Substitutions in a minibinder against an FeS cluster biogenesis domain-containing protein

Target, an FeS cluster biogenesis domain-containing protein: MFSISSKAAEKAKMILKQEGKEGWGLRIFSAEGYCSPSFGLDIDENPQEGDEVVEKDGLRVFMDKQTFDLLSELELDYYEDEEQEGFILKGPMPSCGPGCGGSCGV

Starting minibinder: SLRLRKVYFFAMVDLPDGDAVAAQVGIMLVEEEKDTLESIKEKMRKEMEENEEEYMERILKKLGKKQ

Structure prediction before any mutation:
Amino acid sequence: MFSISSKAAEKAKMILKQEGKEGWGLRIFSAEGYCSPSFGLDIDENPQEGDEVVEKDGLRVFMDKQTFDLLSELELDYYEDEEQEGFILKGPMPSCGPGCGGSCGV
Amino acid sequence: SLRLRKVYFFAMVDLPDGDAVAAQVGIMLVEEEKDTLESIKEKMRKEMEENEEEYMERILKKLGKKQ
Repeated sequence: MFSISSKAAEKAKMILKQEGKEGWGLRIFSAEGYCSPSFGLDIDENPQEGDEVVEKDGLRVFMDKQTFDLLSELELDYYEDEEQEGFILKGPMPSCGPGCGGSCGV
Repeated sequence: SLRLRKVYFFAMVDLPDGDAVAAQVGIMLVEEEKDTLESIKEKMRKEMEENEEEYMERILKKLGKKQ
């Protein structure tokens, strides 16, 4: 099941506050890549029709069903070291999602 | 008035033991009133198409550099 770390939720809430959008949520979206899906993270006020909603520490995260299935085994985390910081999705390799074809490198 | 927001985007990389990582590799500025989810996805696809190898190399160095 898709999960969100407490640190990632905290950082997302800080972003919303900086944007003046307290009470909004995050939107995770996906797009087909050549060999693997690509993911993006945006902010949104409300879920769209048919969205899945995941909640952590008062943060709502919206995603469509396709993206939710892709993330089902992953965790949204936030990494921080002395040189870099940012969001990260970690977990087992997702099987080829819808539209992937599963033929990268063949 | 124009309003811009940050959209964060990720690149996916396979790990040797079958795990995957999608790490944030950049931030796009999108126009609140002009950009739709579809246009944002298109911008992300173009960015990844143009820079995919660099982004993947950057992530792999980050994950493997600790060794």

All structures and binding outcomes here come from computed models of the complex, and none has been measured.

Round 1. The starting design is the first reference, and R3K changes one of its loop residues, an arginine lying near the like charge of target K21. Per the model, binding after R3K moves neither up nor down, and the reference stays. K3 makes no lasting contact with the target, which suggests that the nearby positive charges cost little in the first place.

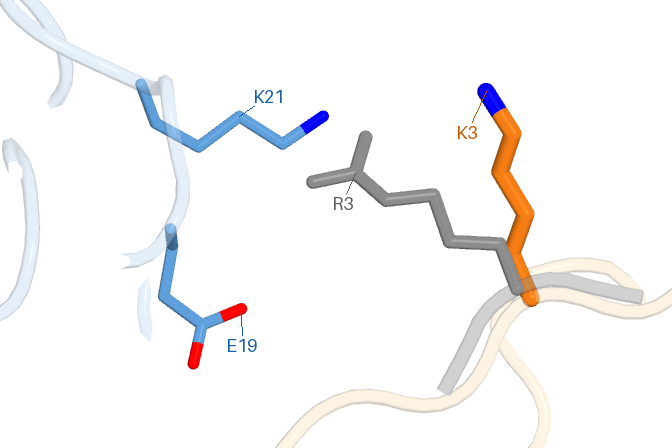
R3K is shown near target E19 and K21, with the old side chain in gray, the new one in orange and target residues in blue. The close-ups each come from a single predicted structure, whose polar contacts are dashed; a bond that most other predictions lack is treated as absent in the text.

Round 2. R3Y replaces the same arginine, close to target K21, with an uncharged aromatic residue. With R3Y, the binder's predicted hold on the target is essentially unchanged, and R3 is retained. Y3 also finds no steady partner. Since arginine, lysine and tyrosine perform alike, this loop position probably contributes little.

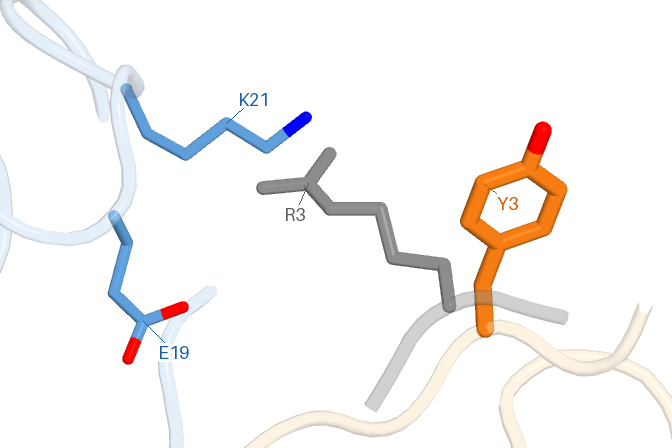
R3Y is shown with target E19 and K21.

Round 3. R5V+V7Y alters the binder's first strand, where R5 forms a salt bridge with target D42 and V7 rests against target F29 and D42. One would expect this variant to bind far more weakly than the reference, and it is set aside. The model cannot place it on the target with confidence, so there are no new contacts to interpret. Loss of the salt bridge, crowding by the larger tyrosine, or both could be responsible.

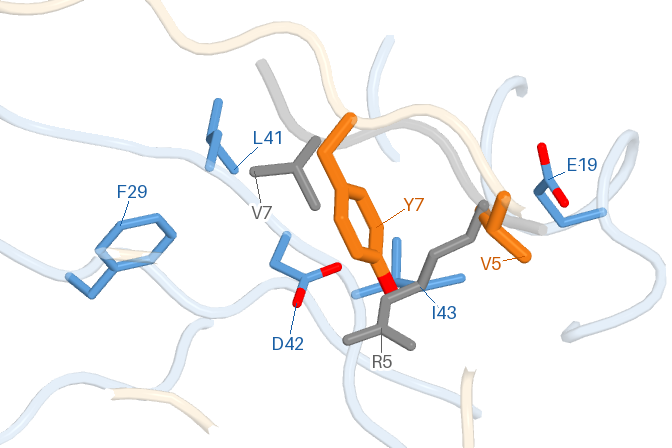
R5V+V7Y is laid onto the earlier design's pose, with target E19, F29, L41, D42 and I43.

Round 4. F10Y+K41S changes a residue in the first strand and one in the helix. Binder F10 shares a backbone hydrogen bond with target F39 and sits among target F39, G40, L41 and F87, while binder K41 lies against target F29. If this pair is engineered into the binder, the target is predicted to find it a far looser partner, so the reference stands. No reliable bound arrangement emerges. A tyrosine hydroxyl could be costly to bury in such hydrophobic surroundings, but its effect cannot be separated from that of shortening K41.

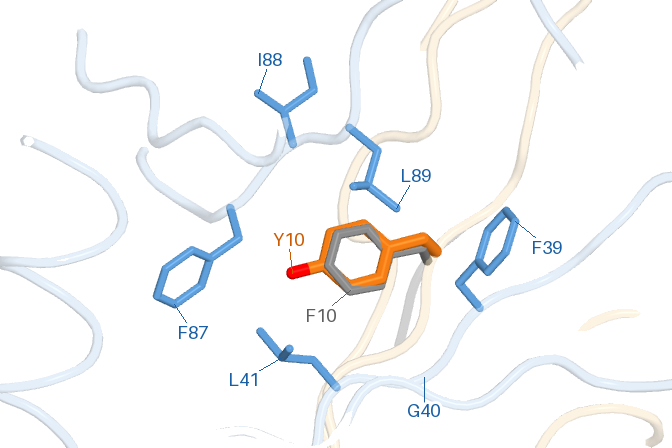
F10Y is shown among target F39, G40, L41, F87, I88 and L89.

Round 5. In Y8W+M44T, the tyrosine being replaced touches target I15 and pairs its backbone with target L41, and the methionine reaches from the helix to target F29, S38 and F39. Per the model, the pair probably leaves recognition of the target intact, and the reference is unchanged. W8 keeps the old interactions and also packs against target L41 and I43, whereas T44 only grazes target F29 and S38. Elsewhere, binder V21 gains a backbone hydrogen bond to target L89 as binder A20 loses one to target G91. Gains from the larger ring may offset losses from the shorter threonine, or both substitutions may matter little.

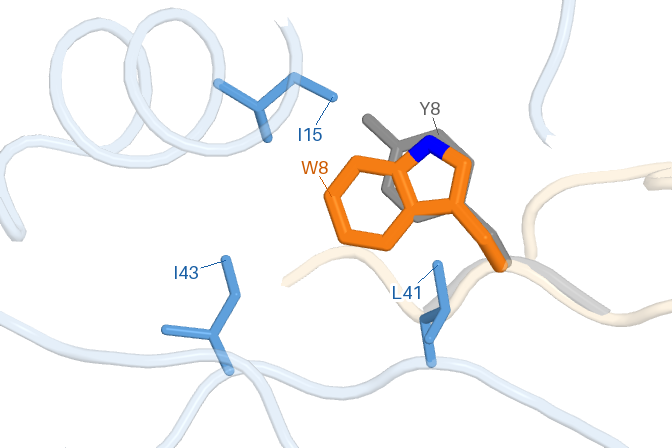
Y8W is shown with target I15, L41 and I43.

Round 6. A20V+Q24P falls in the binder's second strand. A20 pairs its backbone with target G91 and touches target M93, while Q24 lies against target G86 and F87 and hydrogen-bonds to the F87 backbone. With these substitutions, the modelled hold on the target loosens, and neither is kept. V20 preserves the alanine's contacts, but P24 keeps only the packing and loses the hydrogen bonds. Proline lacks both a backbone NH and a polar side chain, which makes it the likelier cause, although it is not tested alone.

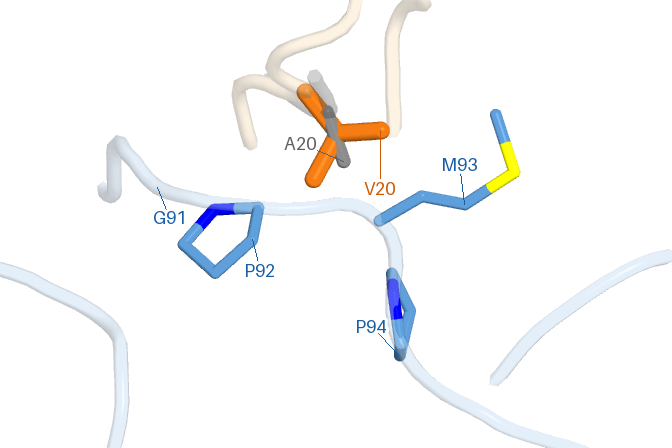
A20V is shown with target G91, P92, M93 and P94.

Round 7. R5K+V7Y returns to the arginine that pairs with target D42 and the valine that contacts target F29 and D42. The variant is expected to bind far more weakly than the reference and is dropped. As in round 3, its position on the target is uncertain. Keeping a positive charge at binder position 5 brings no rescue, so suspicion falls on the shared V7Y, whose ring may not fit the valine's space. It remains possible that position 5 specifically needs arginine.

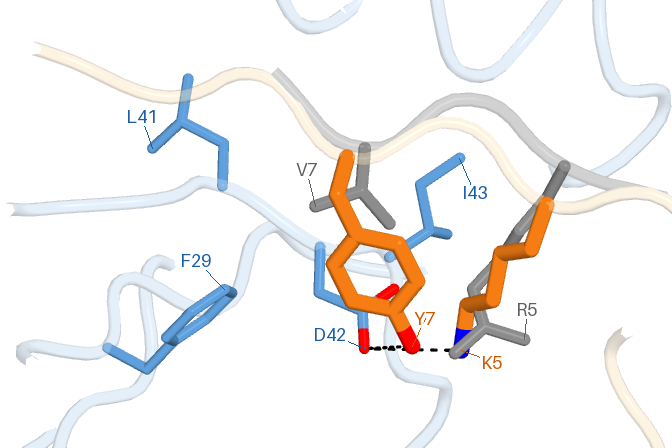
R5K+V7Y is shown with target F29, L41, D42 and I43.

Round 8. D19N+E52G replaces two acidic binder residues: D19, which touches target G91 from the second strand, and E52, a helix residue with no steady target contact. With both built in, the target is predicted to find the binder a tighter partner, and this variant becomes the reference. N19 still touches G91 and G52 remains out of contact, so the contacts do not explain the gain. Removing negative charge may ease repulsion from a target that is acidic overall, but neither substitution can be credited individually.

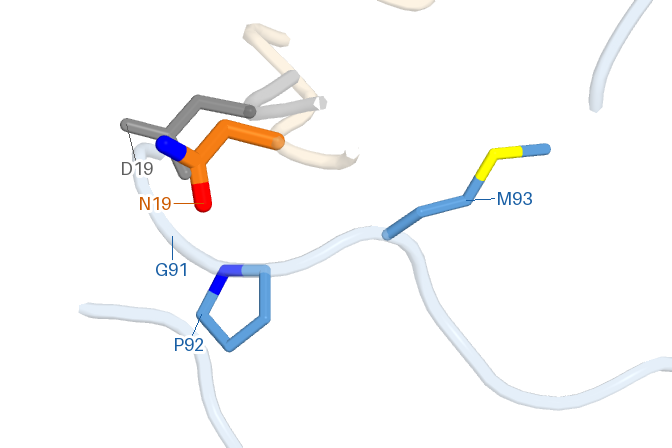
D19N is shown with target G91, P92 and M93.

Round 9. K6L+K62F exchanges two lysines for hydrophobic residues. In the reference, K6 in the first strand only brushes target E19 and D42, while K62 in the helix lies against target Y79 and hydrogen-bonds to target Q84. Per the model, binding moves downward, and both lysines stay. L6 remains peripheral, and F62 meets target Y79 and D81 without the hydrogen bond. Binder A23 and Q24 also lose their packing against target I88 and G86, respectively. The lost polar interaction and the reduced positive charge are both plausible costs on an acidic target.

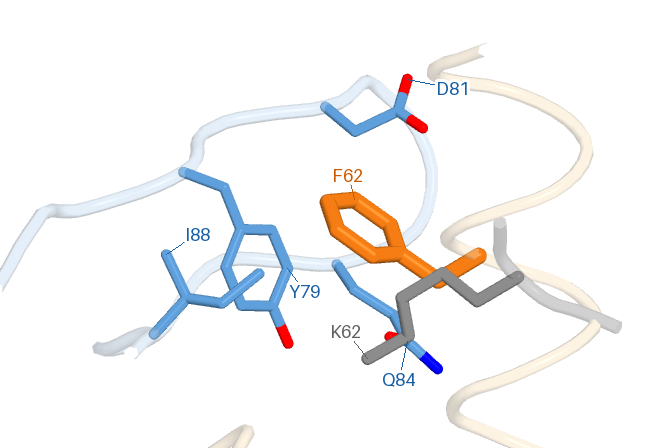
K62F is shown with target Y79, D81, Q84 and I88.

Round 10. F10L alone changes the first-strand residue that sits among target F39, G40, L41 and F87. With F10L, the binder's predicted hold tightens, and the variant becomes the reference. L10 keeps the backbone hydrogen bond to target F39 and the packing against F39, L41 and F87, while trading G40 for L89. Binder Y8, A22 and R45 gain contacts with target F87, F39 and E32, respectively. A smaller aliphatic side chain seems to fit this hydrophobic patch better than a ring, perhaps letting its neighbors settle closer, a reading also compatible with the tyrosine variant in round 4.

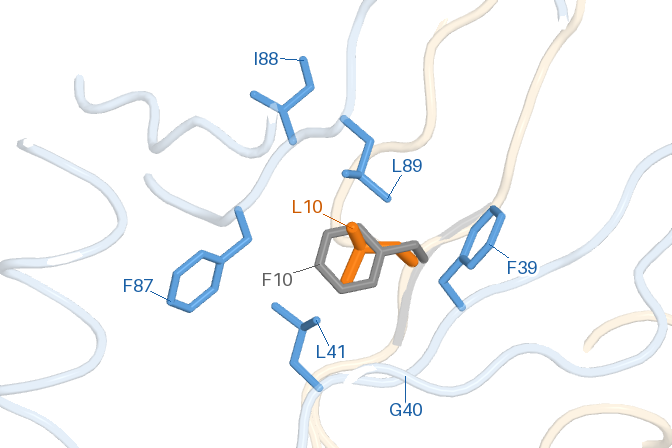
F10L is shown among target F39, G40, L41, F87, I88 and L89.

Round 11. K41Q replaces the helix lysine that now lies across target F29 and A31. Per the model, it probably leaves recognition of the target much as it is, and K41 is retained. Q41 keeps both contacts and adds a hydrogen bond to the backbone of target S30. That bond may merely replace one to water, or be offset by the lost charge.

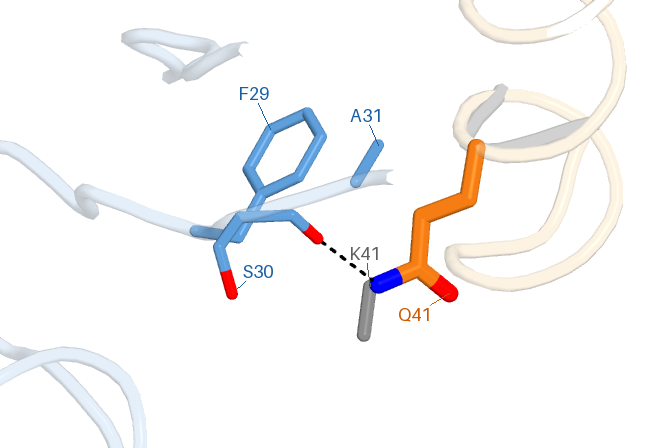
K41Q is shown with target F29, S30 and A31.

Round 12. M12I+V21M alters both binder strands, where M12 contacts target S36, P37, F39 and P94, and V21 rests on target I88. The model has binding moving downward, so the reference stands. I12 keeps target P37 and F39 and picks up M93 but loses S36 and P94. M21 leaves target I88 and only skims L89, K90 and M93. Hydrogen bonds from binder D14 to target S36 and from binder G18 to target M93 also disappear. Shape probably matters here beyond hydrophobicity, though the share of each substitution is unknown.

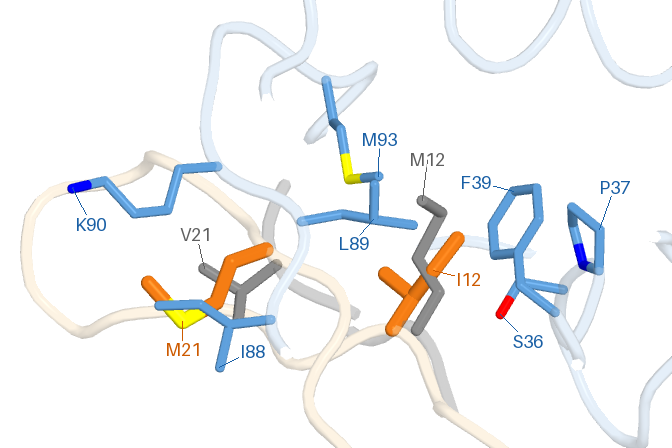
M12I+V21M is shown with target S36, P37, F39, I88, L89, K90 and M93.

Round 13. Y8D+L60W replaces a first-strand tyrosine that contacts target I15, L41 and F87, and a helix leucine that scarcely reaches target V106. One would expect this variant to bind more weakly than the reference, and it is not carried forward. D8 keeps its backbone pairing and contact with target L41 but loses I15 and F87, and W60 finds no stable partner. Binder L10 and Q24 also lose their packing against target F87. Since tryptophan at position 8 is tolerated in round 5, a short, charged side chain on this hydrophobic surface is a likely cost, though L60W may contribute.

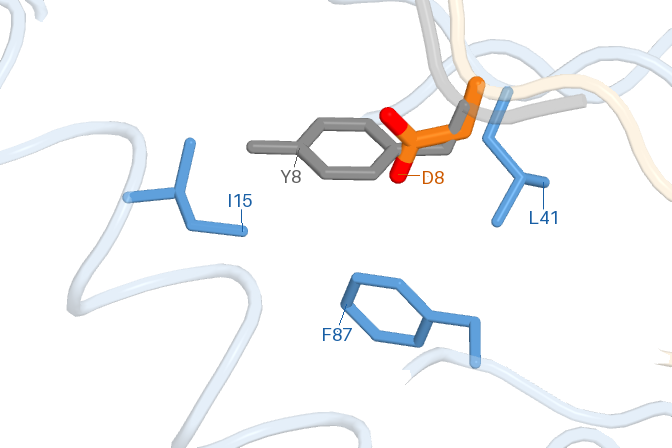
Y8D is shown with target I15, L41 and F87.

Round 14. A23L enlarges a second-strand residue that touches target I88. If A23L is introduced, the target is predicted to find the binder about as tight a partner as before, and the reference keeps alanine. L23 reaches target Y79 as well as I88. Binder L10 gains packing against target I88 but loses it against F39, and binder Y8 loses it against target L41 and F87. The extra bulk appears to redistribute contacts with no net benefit.

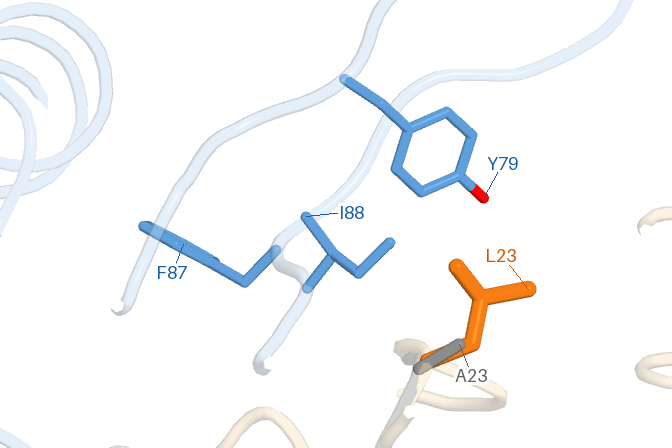
A23L is shown with target Y79, F87 and I88.

Round 15. K41F+M48Q changes two helix residues, K41 against target F29 and A31, and M48 against target G33 and Y34. Per the model, the pair probably impairs recognition severely, and the reference stays. F41 keeps the lysine's partners, whereas Q48 leaves G33 and Y34 and hydrogen-bonds to target S38. Binder L37 loses target F29, and binder A23 loses target I88. A rigid ring at position 41 may shift the helix, or a polar residue at 48 may give up useful packing, and this round cannot distinguish the two.

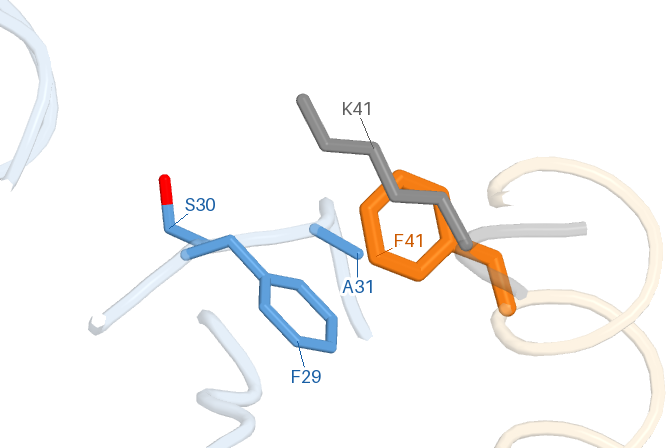
K41F is shown with target F29, S30 and A31.

Round 16. F9M+L63F replaces F9, which only lightly touches target S38 and F39 from the first strand, and L63, a helix residue with no steady target contact. Per the model, binding moves upward, and the variant becomes the reference. M9 stays marginal, but F63 packs against target Y79 and I88, and neighboring binder K62 gains a salt bridge with target D81. Binder Y8 and Q24 lose packing against target F87, and binder D14 loses its hydrogen bond to target S36. Anchoring the end of the helix is a plausible source of the gain, although L63F is not tested apart from F9M.

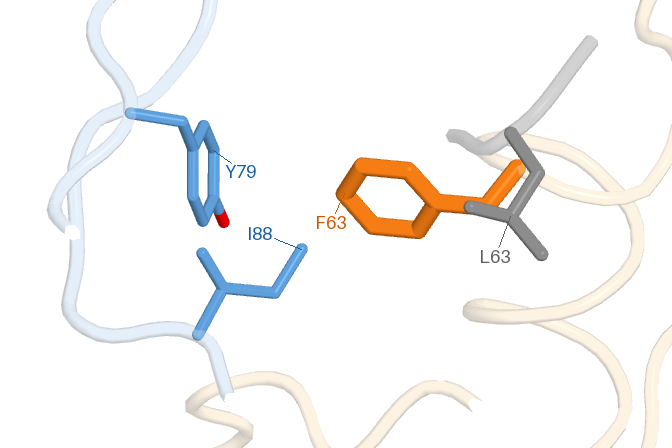
L63F is shown with target Y79 and I88.

The best design overall carries F9M+F10L+D19N+E52G+L63F. Its interface is modelled with confidence, and its predicted binding is far better than that of the starting design.

Final minibinder: SLRLRKVYMLAMVDLPDGNAVAAQVGIMLVEEEKDTLESIKEKMRKEMEENGEEYMERILKKFGKKQ

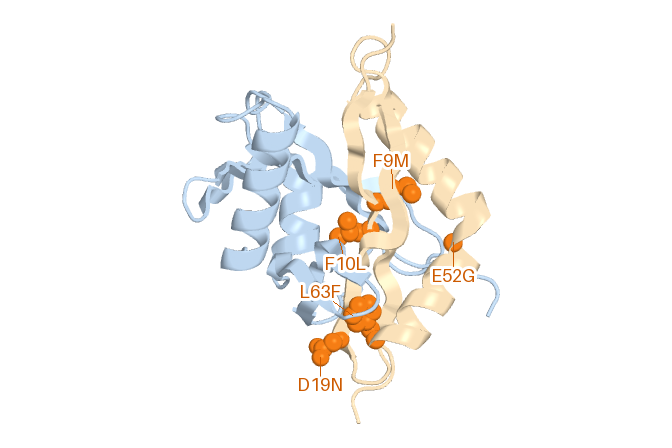
The whole final complex is shown with the target in pale blue, the binder in pale orange and the side chains that differ from the start as orange spheres.

The predictions favor a binder that pairs backbones with two target strands: binder positions 8 and 10 with target L41 and F39, and binder positions 18, 20, 22 and 24 with the target stretch from M93 back to F87. On this framework, the clearest preference is for leucine over phenylalanine at binder position 10. Evidence from paired substitutions also favors an aromatic residue at 8, arginine at 5 facing target D42, compact valines at 7 and 21, and methionine at 12.

Along the helix, the favored design covers target F29 with binder L37, I40, K41 and M44, with glutamine serving about as well at 41, and keeps methionine at 48. It ends with lysine at 62 near target D81 and phenylalanine at 63 against target Y79 and I88. A less acidic binder also appears to help, while the substitutions tried at binder positions 3 and 23 offer no predicted gain. With the caveat that each is seen only alongside another substitution, the predictions argue against tyrosine at binder position 7 or 10, aspartate at 8, proline at 24 and phenylalanine at 62, as well as the combination K41F+M48Q.